Engineer: The target is bacterial large ribosomal subunit protein uL23: MKNPRDIIKRPVITERTADMMADKKYVFEVDIRANKVEIKQAIEQIFKVKVTKVNTLRMPAKPKRYGRYNGYTSEWKKAFVTLSEDSKELEFFESV

The starting nanobody is: EVQLVESGGGLVQAGGSLRLSCVASGITIANHLMAWYRQPPGNERDWVATIFGEETDYADSVKGRFTVSRDNAKNTLYLQMNSLEPEDTATYYCWDDDNQIWGQGTLVTVSS

Modelled complex:
Amino acid sequence: MKNPRDIIKRPVITERTADMMADKKYVFEVDIRANKVEIKQAIEQIFKVKVTKVNTLRMPAKPKRYGRYNGYTSEWKKAFVTLSEDSKELEFFESV
Amino acid sequence: EVQLVESGGGLVQAGGSLRLSCVASGITIANHLMAWYRQPPGNERDWVATIFGEETDYADSVKGRFTVSRDNAKNTLYLQMNSLEPEDTATYYCWDDDNQIWGQGTLVTVSS
């Protein structure tokens, strides 16, 4: 059993994802190995809400320079979490 | 039964354009996370573009040249591919994340 905070890493906040929140859709960076069931359970435990579905997308590594070293950013997983229609809004604090 | 069928592939010269279609049957795709992937010859399947509601996103290699769109009335996903390069040669696949299904693929060959 994984700790929910090890599964759900941080919210993804952009102008576009902020608009999605009005429709009870939220976007998170999650553990690359987490499946949809683990993500759903983690969100429900952390926020005390009902999740109706989860969609995921692996985001590819990108070329990146680190000082004198050339390399790639890490591959990561984006999760789109849809809450029930009557759900409360989620609150995010940067230190959470 | 849910099914995705891609079409619109073919042979095109570099600099040309193609529009791929992915027609869904057995479900309505309007609220689904849908994606295009491609598999170059001898390589693994790579992500190309995603559409979910009004949100779209693209792989860096195709950004500015490819546009994903959806026509809900026709239950069809599109990929408009412009300024094609030989490196775009691949079999292109449609993906429905909500149902976890692939289409059969449509071959795009870009000649120099």

How does it sit?

Analyst: All structures and binding outcomes here are computed, not measured. Numbering runs sequentially along each chain. The binder's Leu33 lies against target Asn55 and Phe80, its Phe52 against Met20, Lys25 and Phe80, and its Trp47 along Leu57, Met59 and Pro60. Binder Asp57, Asp60, Asp97 and Asp98 form salt bridges with target Lys78, Lys62, Lys36 and Lys53, respectively.

Engineer: Does L33I, in CDR1, raise, lower or preserve binding?

Analyst: It lowers predicted binding sharply. Leucine touches target Asn55 and Phe80, but with isoleucine the binder has no reliable placement. The two are the same size, so branching next to the backbone may be the difficulty.

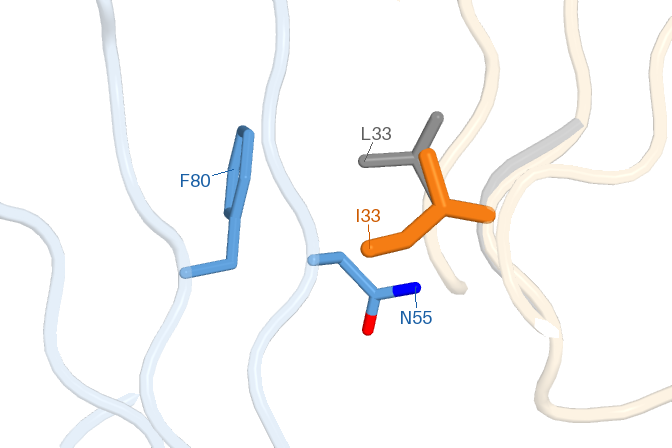
L33I overlaid on the earlier pose by Asn55 and Phe80, with the old side chain gray, the new one orange and target residues blue. Dashes in these pictures mark polar contacts in a single prediction; the discussion ignores those that don't recur across predictions.

Engineer: L33G with D98R: stronger or weaker?

Analyst: Much weaker in the prediction, with no dependable pose. Glycine removes the leucine side chain, while arginine puts positive charge where CDR3's Asp98 pairs with target Lys53. Either could be responsible.

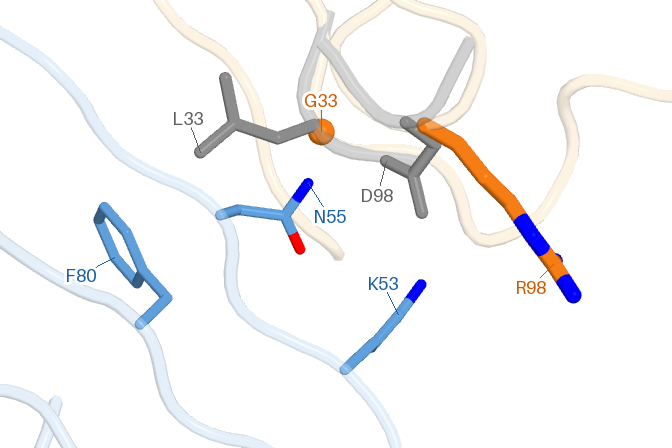
L33G and D98R overlaid on the earlier pose, near Lys53, Asn55 and Phe80.

Engineer: What is the impact of L33V with F52V?

Analyst: Strongly negative, most likely; the modelled complex is uncertain. Both substitutions shrink side chains that meet target Phe80, plausibly leaving that hydrophobic patch poorly covered, but their effects can't be separated.

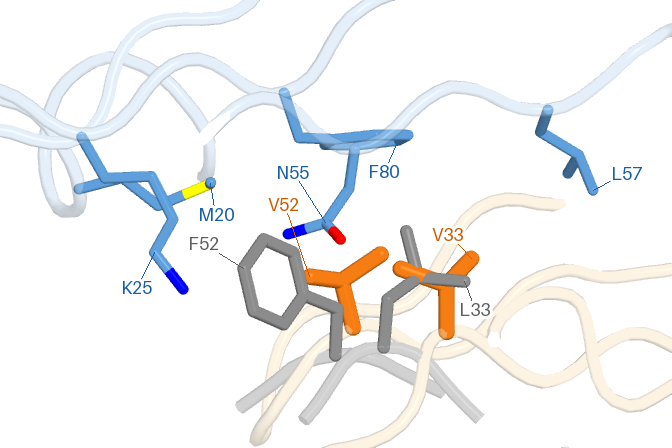
L33V and F52V near Met20, Lys25, Asn55 and Phe80.

Engineer: Where does D98H alone fall: stronger binder, weaker binder or no change?

Analyst: A far weaker binder, as predicted, with no trustworthy pose. Aspartate bridges to target Lys53 and hydrogen-bonds to Asn55. Histidine is bulkier and mostly neutral, which suggests the negative charge matters.

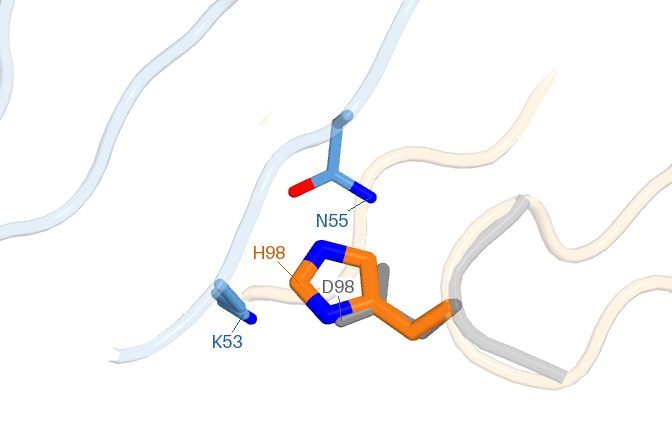
D98H overlaid on the earlier pose, near Lys53 and Asn55.

Engineer: What does D57Y with D98W do to binding?

Analyst: It is expected to lower it greatly, and no convincing pose emerges. Aromatic rings replace the carboxylates that pair with target Lys78 and Lys53, so two salt bridges are given up at once.

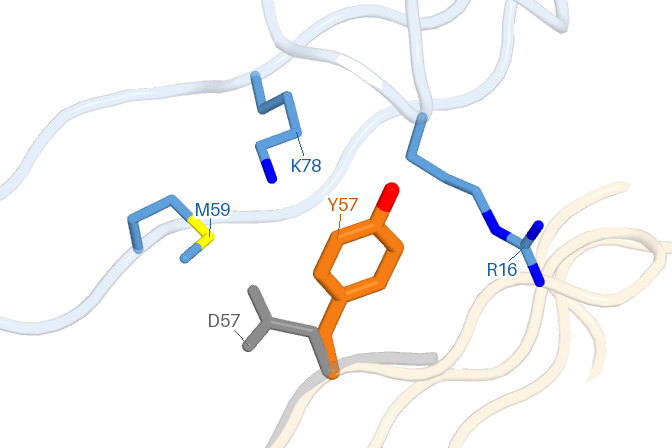
D57Y overlaid on the earlier pose, near Arg16, Met59 and Lys78.

Engineer: Is D57E, in CDR2, stronger or weaker?

Analyst: Stronger, by prediction, and it becomes the working design. Glutamate keeps the salt bridge to target Lys78. Its extra methylene may allow a more comfortable reach, though the bridge alone doesn't explain the gain.

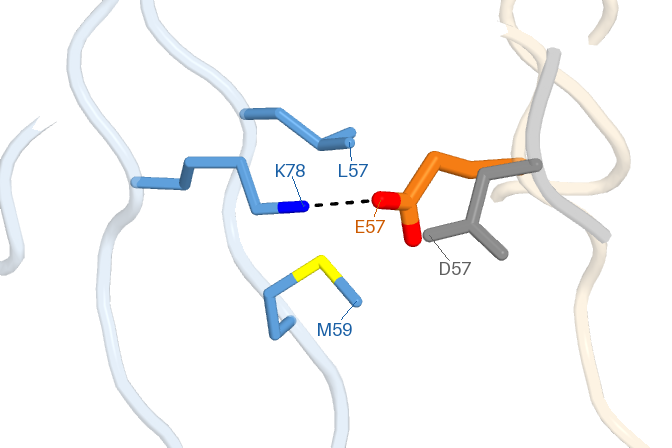
D57E near Leu57, Met59 and Lys78.

Engineer: How would you describe the impact of adding N31D and E55Y?

Analyst: Very positive, most likely, and both join the working design. Binder residue 31 keeps its backbone hydrogen bond to target Lys53, now with a negative charge nearby. In CDR2, Glu55 touches target Arg16 and Met20; tyrosine keeps both and reaches Phe80. A ring suits that hydrophobic surface, but neither substitution can take the credit alone.

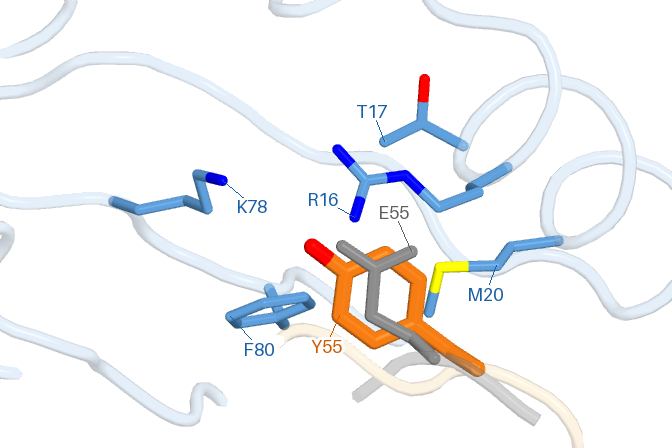
E55Y near Arg16, Met20 and Phe80.

Engineer: Which bin for T50V with D97F?

Analyst: Predicted weaker binder, by a wide margin. Val50 sits against target Leu57, which threonine only grazes. But CDR3's Asp97 has a salt bridge and a backbone hydrogen bond to target Lys36, plus hydrogen bonds to Asn55 and the Thr56 backbone. Phenylalanine merely leans on Asn55. The binder also loses its Asp31 bond to Lys53 and its Tyr55 contact with Arg16. New nonpolar contacts apparently don't compensate.

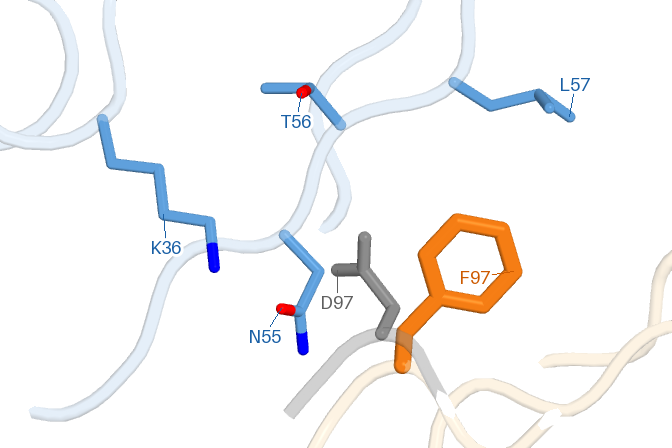
D97F near Lys36, Asn55, Thr56 and Leu57.

Engineer: Does Y55W raise, lower or preserve binding?

Analyst: It lowers it in the model. Tryptophan retains target Arg16, Met20 and Phe80 and adds Thr17, while binder Thr56 gains a backbone hydrogen bond to Arg16. The contacts don't account for the decline.

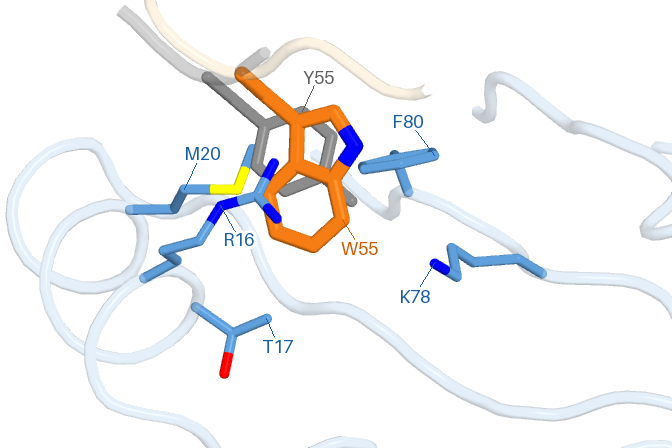
Y55W near Arg16, Thr17, Met20 and Phe80.

Engineer: And D97G, stronger or weaker?

Analyst: Far weaker, as computed. Glycine only brushes target Asn55, and the bonds to Lys36, Asn55 and Thr56 vanish. Binder Tyr55 again leaves Arg16 for target Val12 and Val27. Since both a bulky and a minimal replacement lose this network, the aspartate appears to anchor the pose.

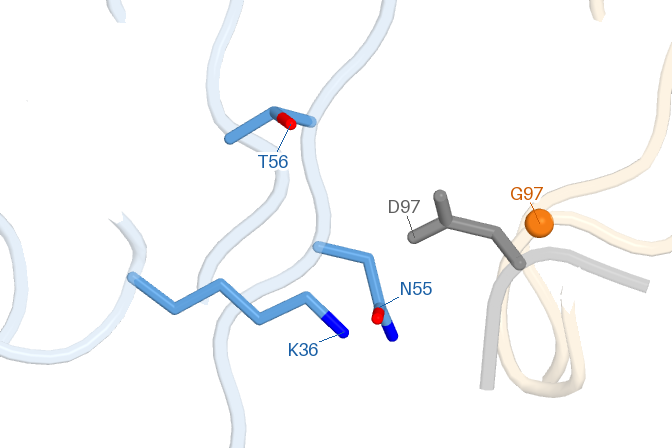
D97G near Lys36, Asn55 and Thr56.

Engineer: What impact does L33Y have?

Analyst: Negligible, most likely, so the working design keeps leucine. Tyrosine meets the same target Asn55 and Phe80, and binder Asp98 gains some packing against Lys53. The site seems to have room for a single ring.

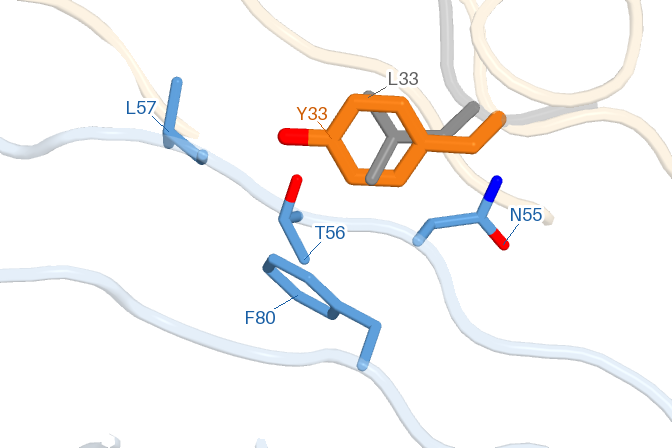
L33Y near Asn55, Leu57 and Phe80.

Engineer: How would you sort M34L?

Analyst: Under no predicted change, and it isn't carried forward. Neither side chain at this CDR1 position has lasting contact with the target, consistent with a conservative swap outside the interface.

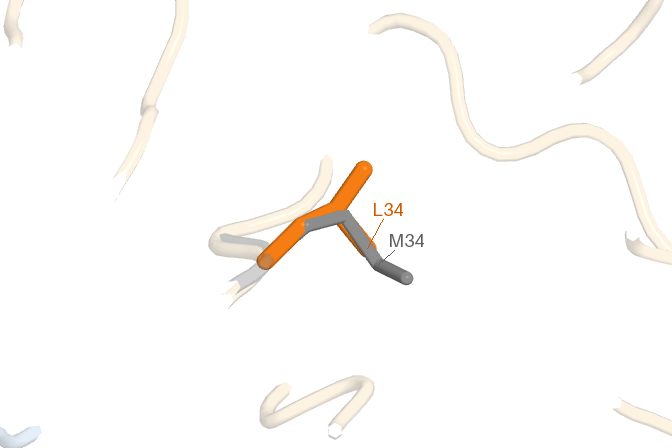
M34L, with no target residue close enough to be drawn.

Engineer: What happens to binding with T50S and F52L, both in CDR2?

Analyst: The prediction is that it drops. Serine, like threonine, hardly reaches target Leu57. Leucine keeps Met20 and Phe80 but loses Lys25 and Lys53, which Phe52 touches in the working design. The ring may be needed to span those lysines' hydrocarbon stems, though the pairing leaves that unproven.

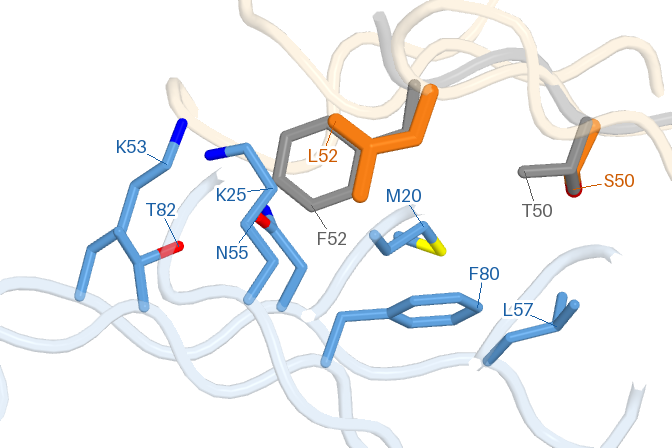
T50S and F52L near Met20, Lys25, Lys53, Leu57 and Phe80.

Engineer: Stronger or weaker for L33T with E57N?

Analyst: Much weaker, the model suggests, and it finds no settled pose. Threonine branches next to the backbone, like isoleucine. Asparagine is shorter than Glu57, which rests on target Met59, and lacks the charge for Lys78. Both may contribute.

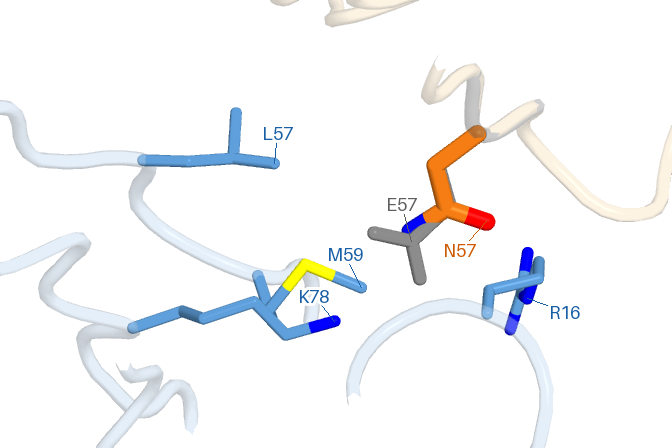
E57N overlaid on the earlier pose, near Leu57, Met59 and Lys78.

Engineer: What is the effect of L33W with Y55V?

Analyst: Heavily negative, most likely. Trp33 adds target Leu57 to its contacts, while Val55 gains Thr17 but loses Phe80. Binder Asp97 also loses its backbone hydrogen bond to Lys36 and its bond to Thr56. Tryptophan might crowd that anchor, but the substitutions aren't separated.

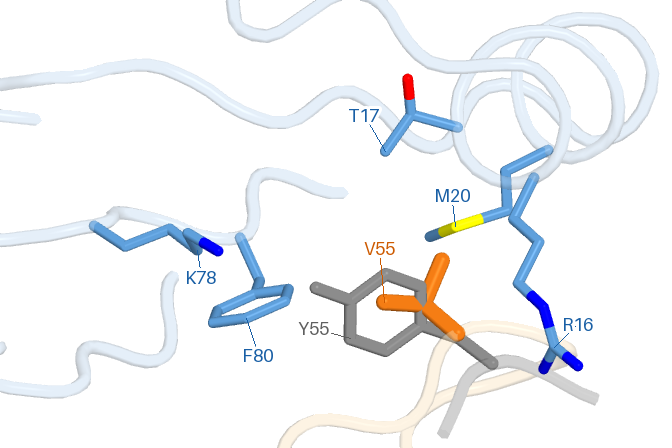
Y55V near Arg16, Thr17, Met20 and Phe80.

Engineer: Is L33S a stronger binder, a weaker one or unchanged?

Analyst: A much weaker one, by prediction. Serine keeps target Asn55 but loses Phe80, and binder Tyr55 slips off Arg16. A small polar side chain probably can't cover the phenylalanine.

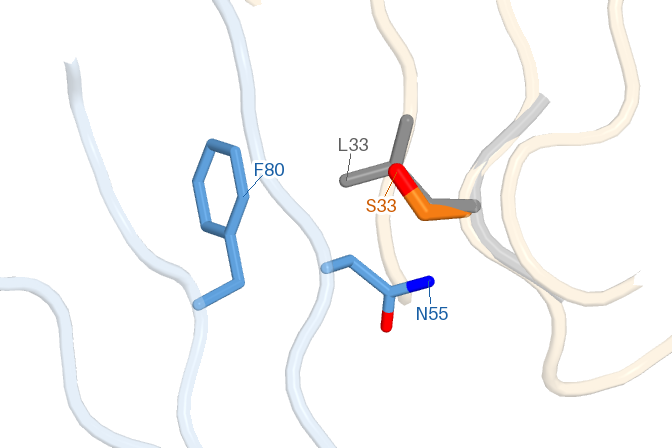
L33S near Asn55 and Phe80.

Engineer: Which design is best overall?

Analyst: The one carrying N31D, E55Y and D57E, with a confidently modelled interface and far better predicted binding than the start: EVQLVESGGGLVQAGGSLRLSCVASGITIADHLMAWYRQPPGNERDWVATIFGEYTEYADSVKGRFTVSRDNAKNTLYLQMNSLEPEDTATYYCWDDDNQIWGQGTLVTVSS

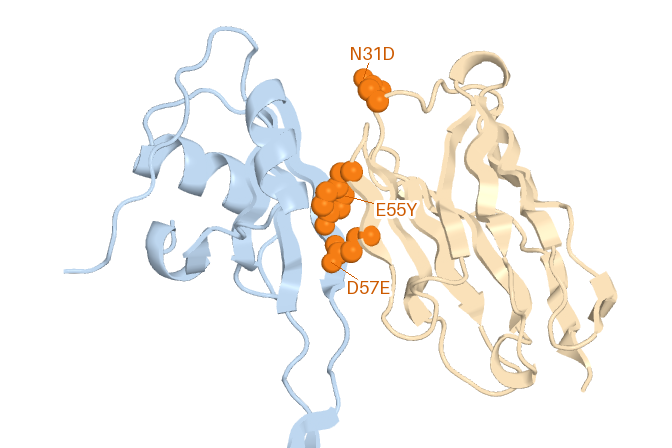
The final complex, target pale blue and binder pale orange, with the side chains at 31, 55 and 57 as orange spheres.

Engineer: What does this target want from a binder?

Analyst: The predictions favor acidic side chains facing its lysines and well-fitted hydrophobic ones around Phe80. On the binder, that means aspartate at 97 for target Lys36, Asn55 and Thr56, aspartate at 98 for Lys53, and glutamate at 57 for Lys78. They favor leucine or tyrosine at 33, phenylalanine at 52 and tyrosine at 55, whose gain comes together with Asp31. Binder Trp47 and Asp60 also make contacts but are never varied.

They argue against removing the charges at 57, 97 or 98, against small or beta-branched residues at 33, and against tryptophan at 55, where extra contacts accompany weaker predicted binding.